Engineer: The target is a Mop domain-containing protein from Methanomicrobiales, possibly just one domain of it, and the binder is a 63-residue minibinder.

Target: MDEGKAGVVLNTPKSRKVASFIGIENILDGTVTANDGGHATVVAGGQAFEALTDAAPGEEVTLCIRADDVVISVGDGRRSSARNTMAGTVVLVVENGPIAEVQVDAGVTLTAVLTRRSVQDLGLVPGTPVTLSVKATAIHVIRSFS

Starting binder: SPRYMRMLRELVESVEKILDALEYEPEKALEYLKELEAIARKYGTPQAIYSYNRMKEYVEANL

Folding the sequences together gives this model.
């Protein structure tokens, strides 16, 4: 497999618009603050994310997270393999047939996609406190160089 | 996944060309939209098909 430094460049205002057209709902500008053997810490919007990347500390990156990969739970945080958990509050729920998009303020705004049934079962309305979970492997890190 | 990353690169580059064309050379936007359609057919993923459909709607609204 060819290992280049190439990645998808998504760090300009137009690049954020581009990402929305390819169905990546969560686009965050961040800075790598640590990297231990490819397991990096990236701070975006004041929130620390663990992601897999070869980007170096000090490097500016874009984090891309599909809404399908953002898990919402209610109540105490459940134990899981997700390395990224953060407390948040539901700010908007948009239903579209059997699917709902839920926007959560967790210091950064993240969008999750759930079934309508799950929204109902979890009682998700604006103001509901939630926990967001994202696996480190689900965060696509786009470096700003080519 | 190398195939997934190649798909993303192709989608990004194609969408960028269309957006640039809409701003500067609108007639080329339709030509580049056909290229995005070809990418969606090549990969056949829901994500690639979504990208084409979303961009098609946007182009039609902004010509």
């Amino acid at each position: 497999m060819d290992e280049g430094k190439a990645g998808v460049v998504l760090n300009t205002p137009k690049s954020r618009k581009v990402a929305s057209f390819i169905g990546i709902e969560n686009i965050l500008d961040g800075t790598v603050t640590a990297n231990d053997g490819g397991h990096a810490t990236v701070v975006a919007g004041g929130q620390a994310f663990e992601a897999l990347t070869d980007a170096a500390p000090g490097e500016e990156v874009t984090l891309c997270i599909r809404a399908d990969d953002v898990v919402i739970s209610v109540g105490d945080g459940r134990r899981s393999s997700a390395r990224n958990t953060m407390a948040g509050t539901v700010v908007l729920v948009v239903e579209n047939g059997p699917i709902a998009e839920v926007q959560v303020d967790a210091g950064v705004t993240l969008t999750a996609v759930l079934t309508r049934r799950s929204v109902q079962d979890l009682g998700l309305v604006p103001g509901t406190p939630v926990t967001l979970s994202v696996k480190a492997t689900a965060i696509h890190v786009i470096r700003s160089f080519s | 996944s190398p195939r997934y990353m190649r798909m993303l690169r192709e989608l990004v580059e194609s969408v960028e060309k269309i957006l640039d064309a809409l701003e500067y050379e609108p007639e080329k936007a339709l030509e580049y939209l056909k290229e995005l359609e070809a990418i969606a057919r090549k990969y056949g993923t829901p994500q690639a098909i979504y990208s084409y459909n979303r961009m098609k709607e946007y182009v039609e609204a902004n010509l």

Where do they meet?

Analyst: Binder helices 1 and 3 lie against a target helix bearing Lys14, Lys17, Val18, Phe21 and Ile22, with the strand around His140 nearby. All structures and outcomes here come from computation, not measurement.

Engineer: The first step is M5T, in helix 1. Met5 has no consistent contact with the target.

Analyst: The modelled interface improves, and this becomes the working design. Thr5 hydrogen-bonds to target His140, while binder Leu8, Arg9 and Glu16 gain contacts with target His140, Ile142 and Lys14, respectively. The short, hydroxyl-bearing side chain may help seat the helix.

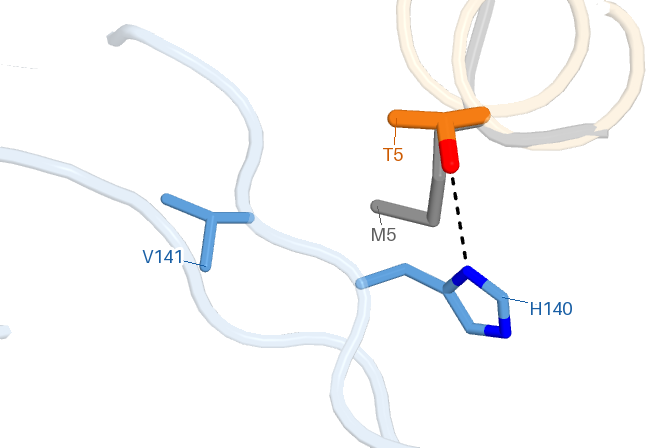
M5T overlaid on the new pose near target His140 and Val141, with the old side chain gray, the new one orange and target residues blue. Here and below, any dashes link polar atoms that lie close in one sampled model; a bond that most other predictions lack is treated as absent in the text.

Engineer: What about S51N with R54K, in helix 3? Ser51 hydrogen-bonds to the backbone of target Phe21 and touches Ile22, while Arg54 rests against Phe21.

Analyst: The pair underperforms in silico and is dropped. Asn51 keeps the hydrogen bond and Lys54 adds one to the target's Ser20 backbone, but binder Leu19 loses Phe21. The larger asparagine may shift the packing, though this step cannot separate the substitutions.

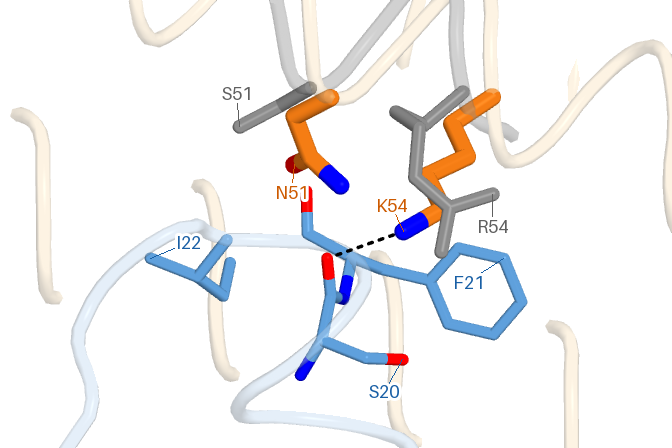
S51N and R54K beside target Ser20, Phe21 and Ile22.

Engineer: Leu8 sits against target Ile24 and His140. How does L8I fare?

Analyst: The modelled interface deteriorates, so leucine stays. Ile8 trades His140 for Ile142, and the contacts gained by binder Thr5, Arg9 and Glu16 disappear. The two residues are isomers, so shape probably matters: isoleucine branches closer to the backbone.

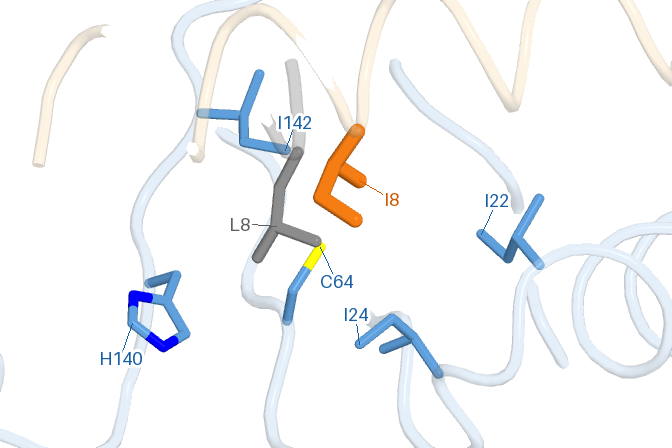
L8I among target Ile22, Ile24, Cys64, His140 and Ile142.

Engineer: Next come L11Y and L19D. Leu11 grazes target Ile22, and Leu19 lies against target Lys17 and Phe21.

Analyst: This variant underperforms badly and is discarded. It has no reliable pose from which to read contacts. Either tyrosine's bulk or a charge beside the Phe21 ring could be responsible.

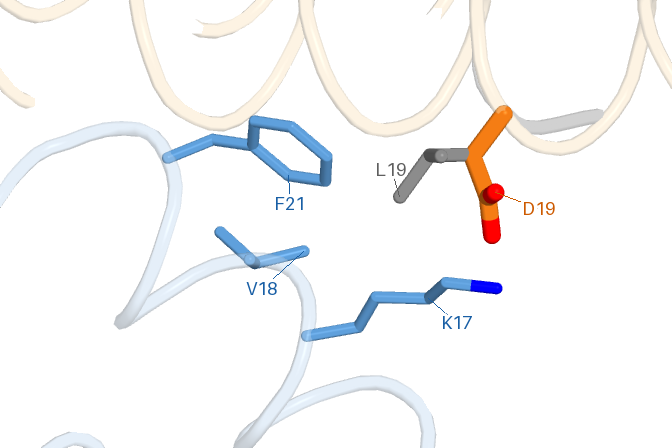
L19D overlaid on the earlier pose near target Lys17, Val18 and Phe21.

Engineer: And E16P, where the glutamate touches target Lys14?

Analyst: The prediction is essentially unchanged, and Glu16 stays. Pro16 contacts target Val18 instead, with some reshuffling of other contacts. Since even proline, which usually strains a helix, is tolerated, the glutamate seems to contribute little.

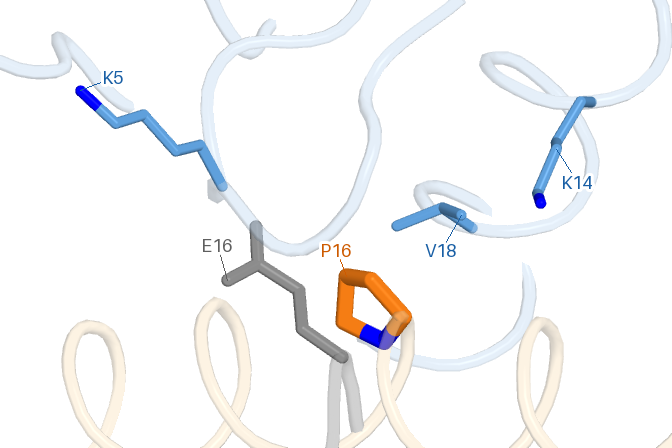
E16P near target Lys5, Lys14 and Val18.

Engineer: Val15 nestles against target Val18 and Phe21. What does V15R do?

Analyst: The modelled interface deteriorates sharply, and valine is retained. No dependable pose emerges. A long, charged side chain probably cannot fit this hydrophobic spot or stay solvated there.

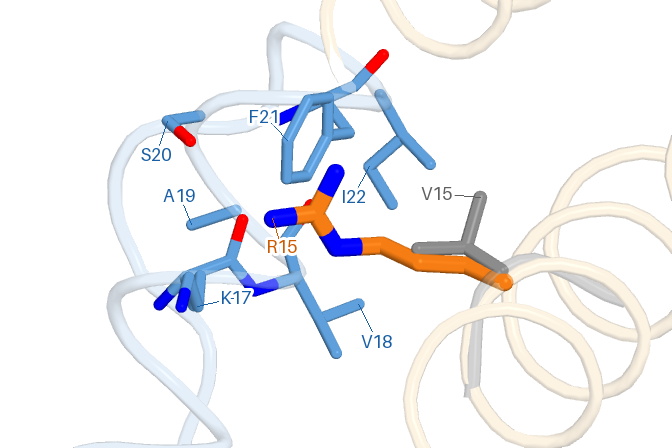
V15R overlaid on the earlier pose near target Val18, Phe21 and Ile22.

Engineer: Now L11Y is paired with L19V, replacing the leucines by target Ile22 and by target Lys17 and Phe21.

Analyst: It underperforms by a wide margin and is set aside, with no credible placement. Valine keeps position 19 hydrophobic, so suspicion falls on the tyrosine shared with the earlier pair.

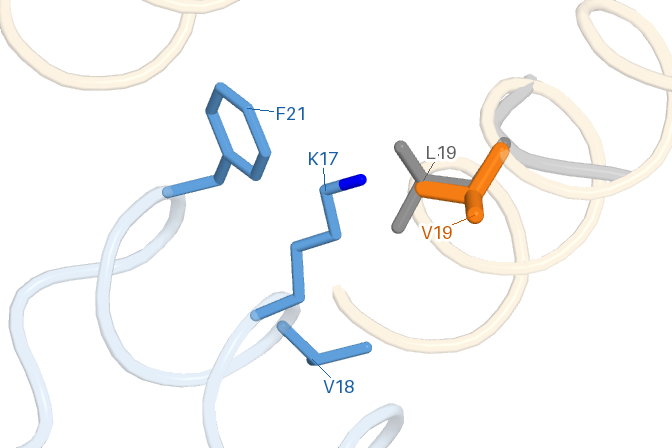
L19V overlaid on the earlier pose near target Lys17, Val18 and Phe21.

Engineer: P2A changes a residue at the start of helix 1 with no regular target contact.

Analyst: The modelled interface holds level, and Pro2 remains. Ala2 makes no lasting contact either, which likely explains the indifference. Binder Arg54 gains a hydrogen bond to the target's Ser20 backbone, without evident benefit.

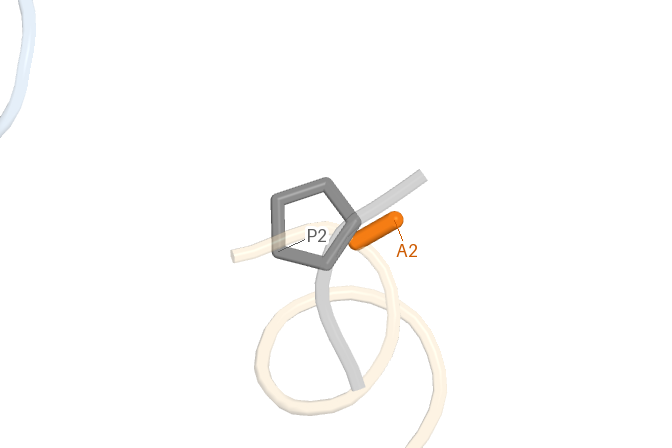
P2A, with no target residue close enough to draw.

Engineer: What about L11Y alone, given that Leu11 only brushes target Ile22?

Analyst: It also underperforms severely and is rejected. Tyrosine alone is enough to leave the pose uncertain, so the two earlier pairs say little about position 19. A light contact need not mean spare room: the ring may crowd the interface or the binder's own helices.

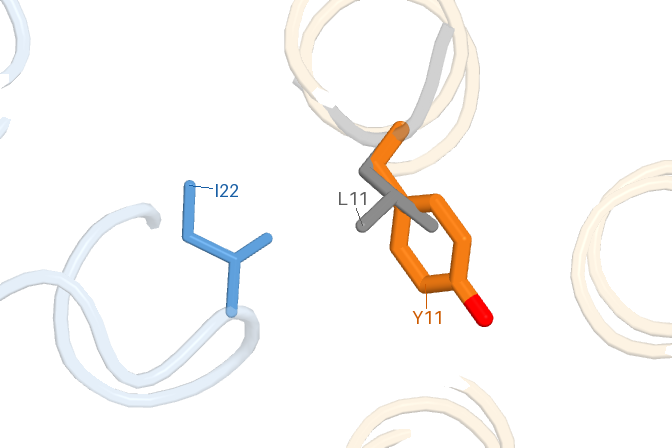
L11Y overlaid on the earlier pose beside target Ile22.

Engineer: Arg9 leans on target Ile142. How does R9Q compare?

Analyst: It outperforms the working design in silico and replaces it. Gln9 keeps Ile142, contacts target Arg143 and hydrogen-bonds to its backbone, while binder Glu13 reaches target Phe145. A neutral amide plausibly suits that backbone and avoids placing one positive charge near another.

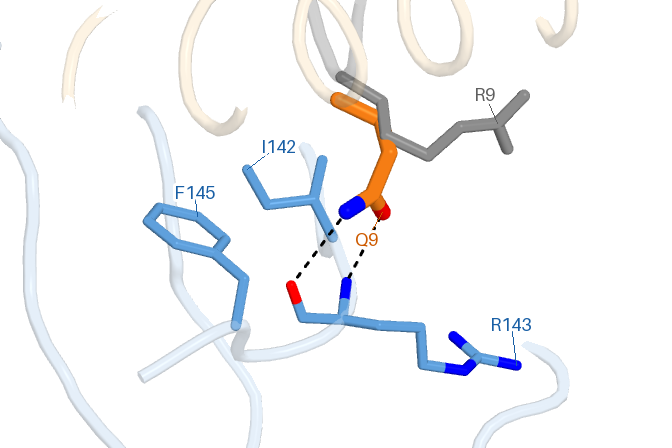
R9Q beside target Ile142, Arg143 and Phe145.

Engineer: Then R54K by itself, where the arginine lies against target Phe21.

Analyst: There is no appreciable change, and Arg54 stays. Lysine covers Phe21 too, presumably with its similar aliphatic stem. That points to S51N as the liability in the earlier pair, although the background now differs.

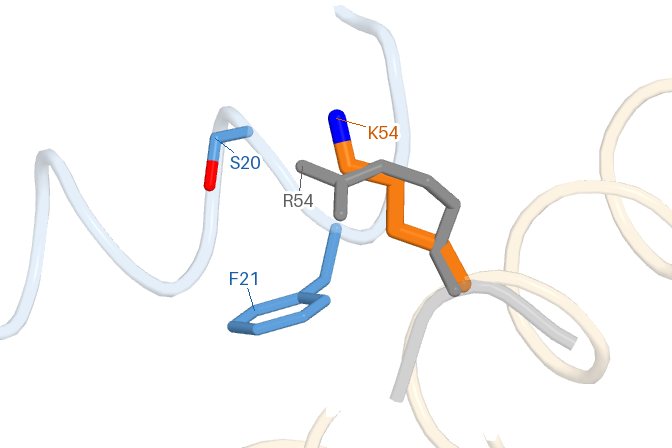
R54K near target Ser20 and Phe21.

Engineer: Q9R comes with R54M. Gln9 touches target Ile142 and Arg143, bonding to the latter's backbone, and Arg54 touches target Phe21.

Analyst: The modelled interface deteriorates greatly, so neither is kept. Arg9 gives up those contacts for target Phe145, while Met54 stays on Phe21. Losing the backbone bond probably hurts, but methionine may share the blame.

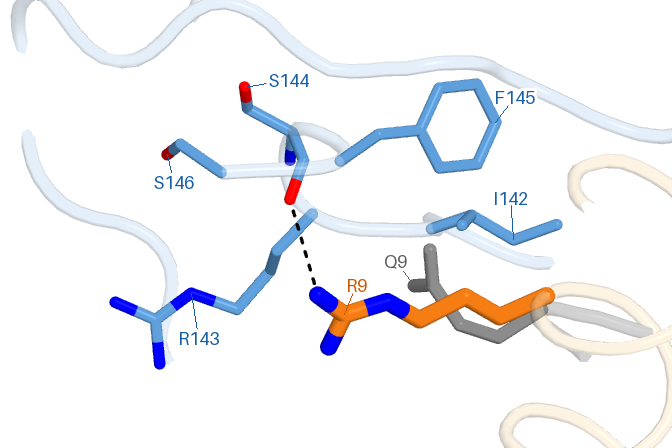
Q9R near target Ile142, Arg143 and Phe145.

Engineer: What happens with L8S, at the leucine contacting target Ile24 and His140?

Analyst: It underperforms heavily, and Leu8 stays. The binder has no convincing pose. Small, polar serine probably leaves a hydrophobic space unfilled, which fits the isoleucine result in suggesting a need for leucine's reach.

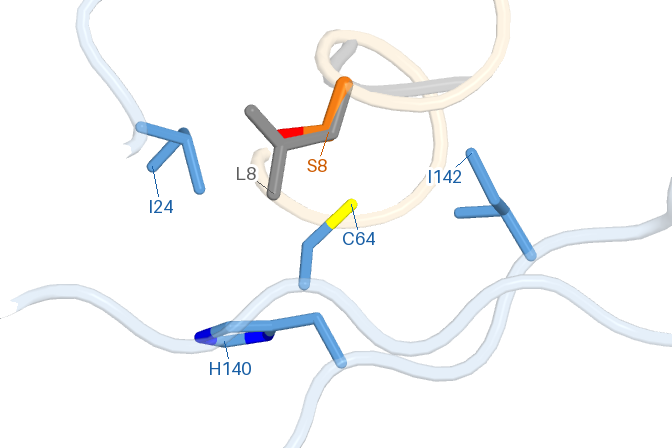
L8S overlaid on the earlier pose among target Ile24, Cys64, His140 and Ile142.

Engineer: Next are V12D and L19K. Val12 contacts target Val18 and Ile142, and Leu19 contacts target Lys17 and Phe21.

Analyst: A steep deterioration of the modelled interface rules the pair out, and no pose is trustworthy. Asp12 would bring charge into a hydrophobic patch, and Lys19 could repel target Lys17. Either might suffice.

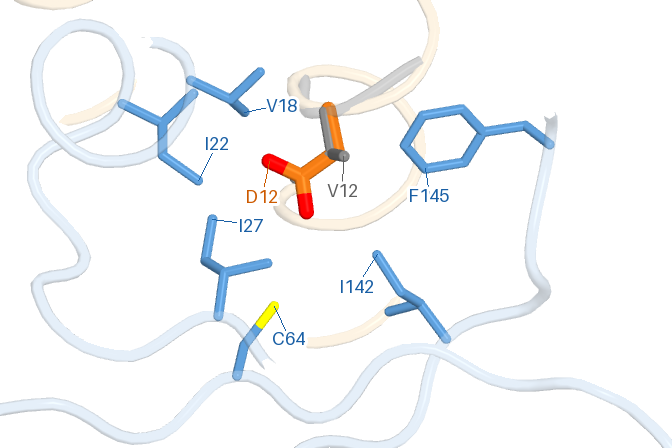
V12D overlaid on the earlier pose near target Val18, Ile22, Ile142 and Phe145.

Engineer: Thr5 hydrogen-bonds to target His140. What about T5Q?

Analyst: Glutamine underperforms, so threonine carries on. Gln5 touches His140 without the hydrogen bond, and binder Gln9 loses its packing against target Arg143. Like the original methionine, glutamine may be too long and flexible to anchor here.

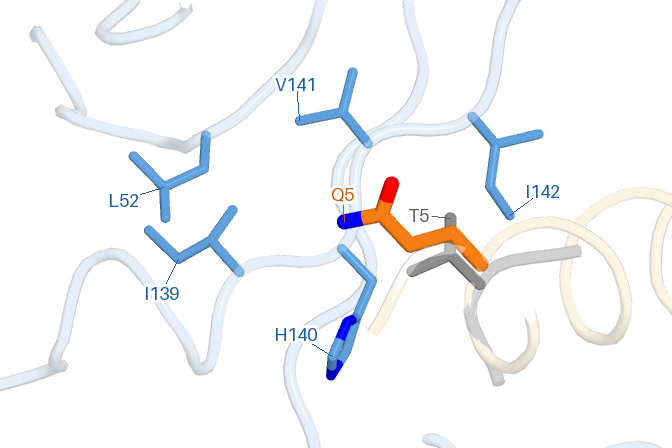
T5Q near target His140, Val141 and Ile142.

Engineer: Now V15W with S51F. Val15 touches target Val18, Phe21 and Ile22, and Ser51 bonds to the Phe21 backbone.

Analyst: The modelled interface deteriorates drastically, and both are discarded. The placement is too uncertain to interpret. Two large rings probably overfill the space around Phe21, and phenylalanine lacks serine's hydroxyl, but their effects cannot be separated.

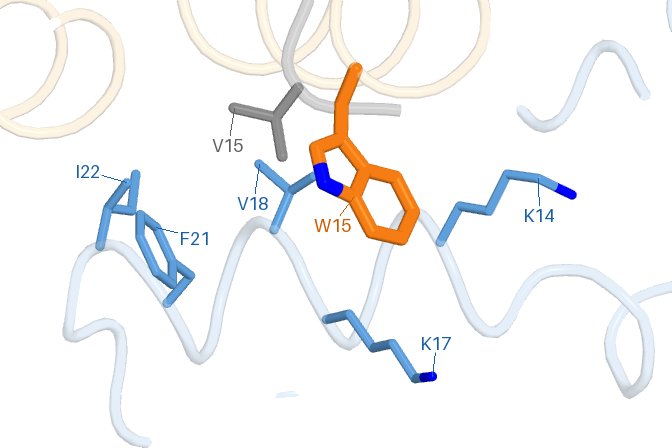
V15W among target Lys14, Lys17, Val18, Phe21 and Ile22.

Engineer: And S51D alone, at that serine bonded to the backbone of target Phe21?

Analyst: It underperforms by a large margin, leaving Ser51 in place. Asp51 touches target Ile22 but loses the hydrogen bond, and binder Val15 loses Phe21. A carboxylate cannot donate to a backbone carbonyl, which may explain it. Asparagine keeps the bond in a pair that still underperforms, so size may count too.

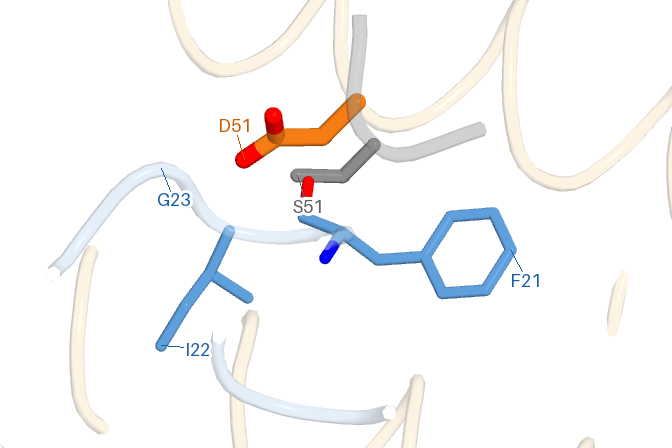
S51D beside target Phe21, Ile22 and Gly23.

Engineer: V12A is combined with E16A. Val12 sits against target Val18 and Ile142, while Glu16 skims target Lys14 and Phe145.

Analyst: The pair strongly outperforms the working design in silico and takes its place. Ala12 contacts Phe145, and Ala16 lightly touches Lys14, Val18 and Phe145. Binder Thr5 adds packing against target His140, and binder Arg54 hydrogen-bonds to target Ser20. Small, helix-favoring alanines may let the helix settle better, though neither can be credited alone.

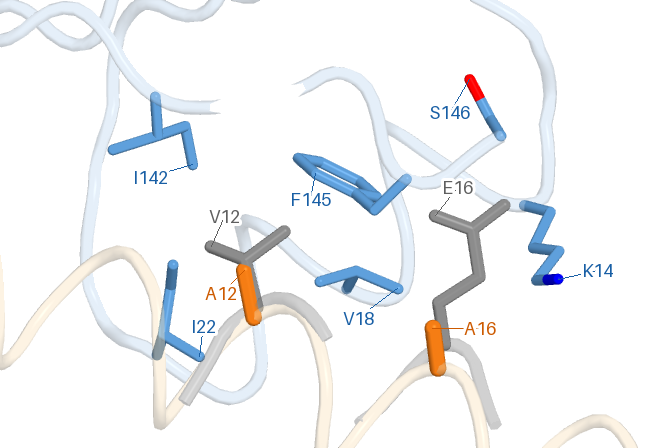
V12A and E16A near target Lys14, Val18, Ile142 and Phe145.

Engineer: What of Y4F with M55R? Tyr4 lies against target Arg66 and His140, and Met55 against target Phe21.

Analyst: The modelled interface deteriorates markedly, and neither is adopted. There is no reliable pose. Arginine beside the hydrophobic Phe21 is a plausible cause, but the lost tyrosine hydroxyl could matter too.

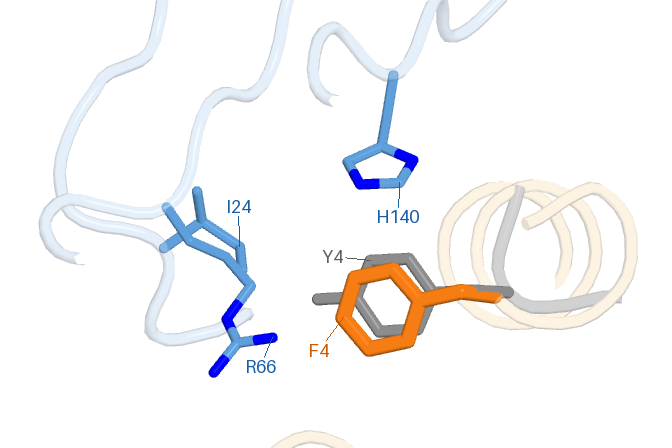
Y4F near target Ile24, Arg66 and His140.

Engineer: Which design is best overall?

Analyst: The one carrying M5T, R9Q, V12A and E16A. It far outperforms the start in silico, and its interface is predicted with confidence.

Final binder: SPRYTRMLQELAESVAKILDALEYEPEKALEYLKELEAIARKYGTPQAIYSYNRMKEYVEANL

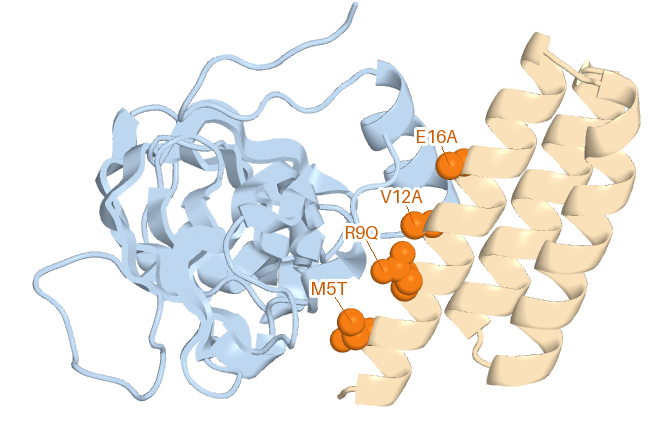
The final complex, with the target pale blue, the binder pale orange and side chains that differ from the start as orange spheres.

Engineer: So what does this target want from a binder?

Analyst: The predictions favor a closely fitted hydrophobic center: binder Leu8 against target Ile24 and His140, Leu11 against Ile22, and Val15 against Val18, Phe21 and Ile22. Alanines at binder positions 12 and 16 are favored as a pair.

Around that center, they favor neutral hydrogen-bonding side chains: binder Thr5 for target His140, Gln9 for the Arg143 backbone, and small Ser51 for the Phe21 backbone. Arginine or lysine serves at binder position 54, against Phe21. Binder Tyr4, Leu19, Met55 and Tyr58 add packing, and binder Glu13 and Asp20 form salt bridges with target Arg143 and Lys14, though none of these is tested alone.

In the binder, the predictions argue against long side chains at position 5, isoleucine or serine at 8, arginine at 9 or 15, tyrosine at 11 and aspartate at 51.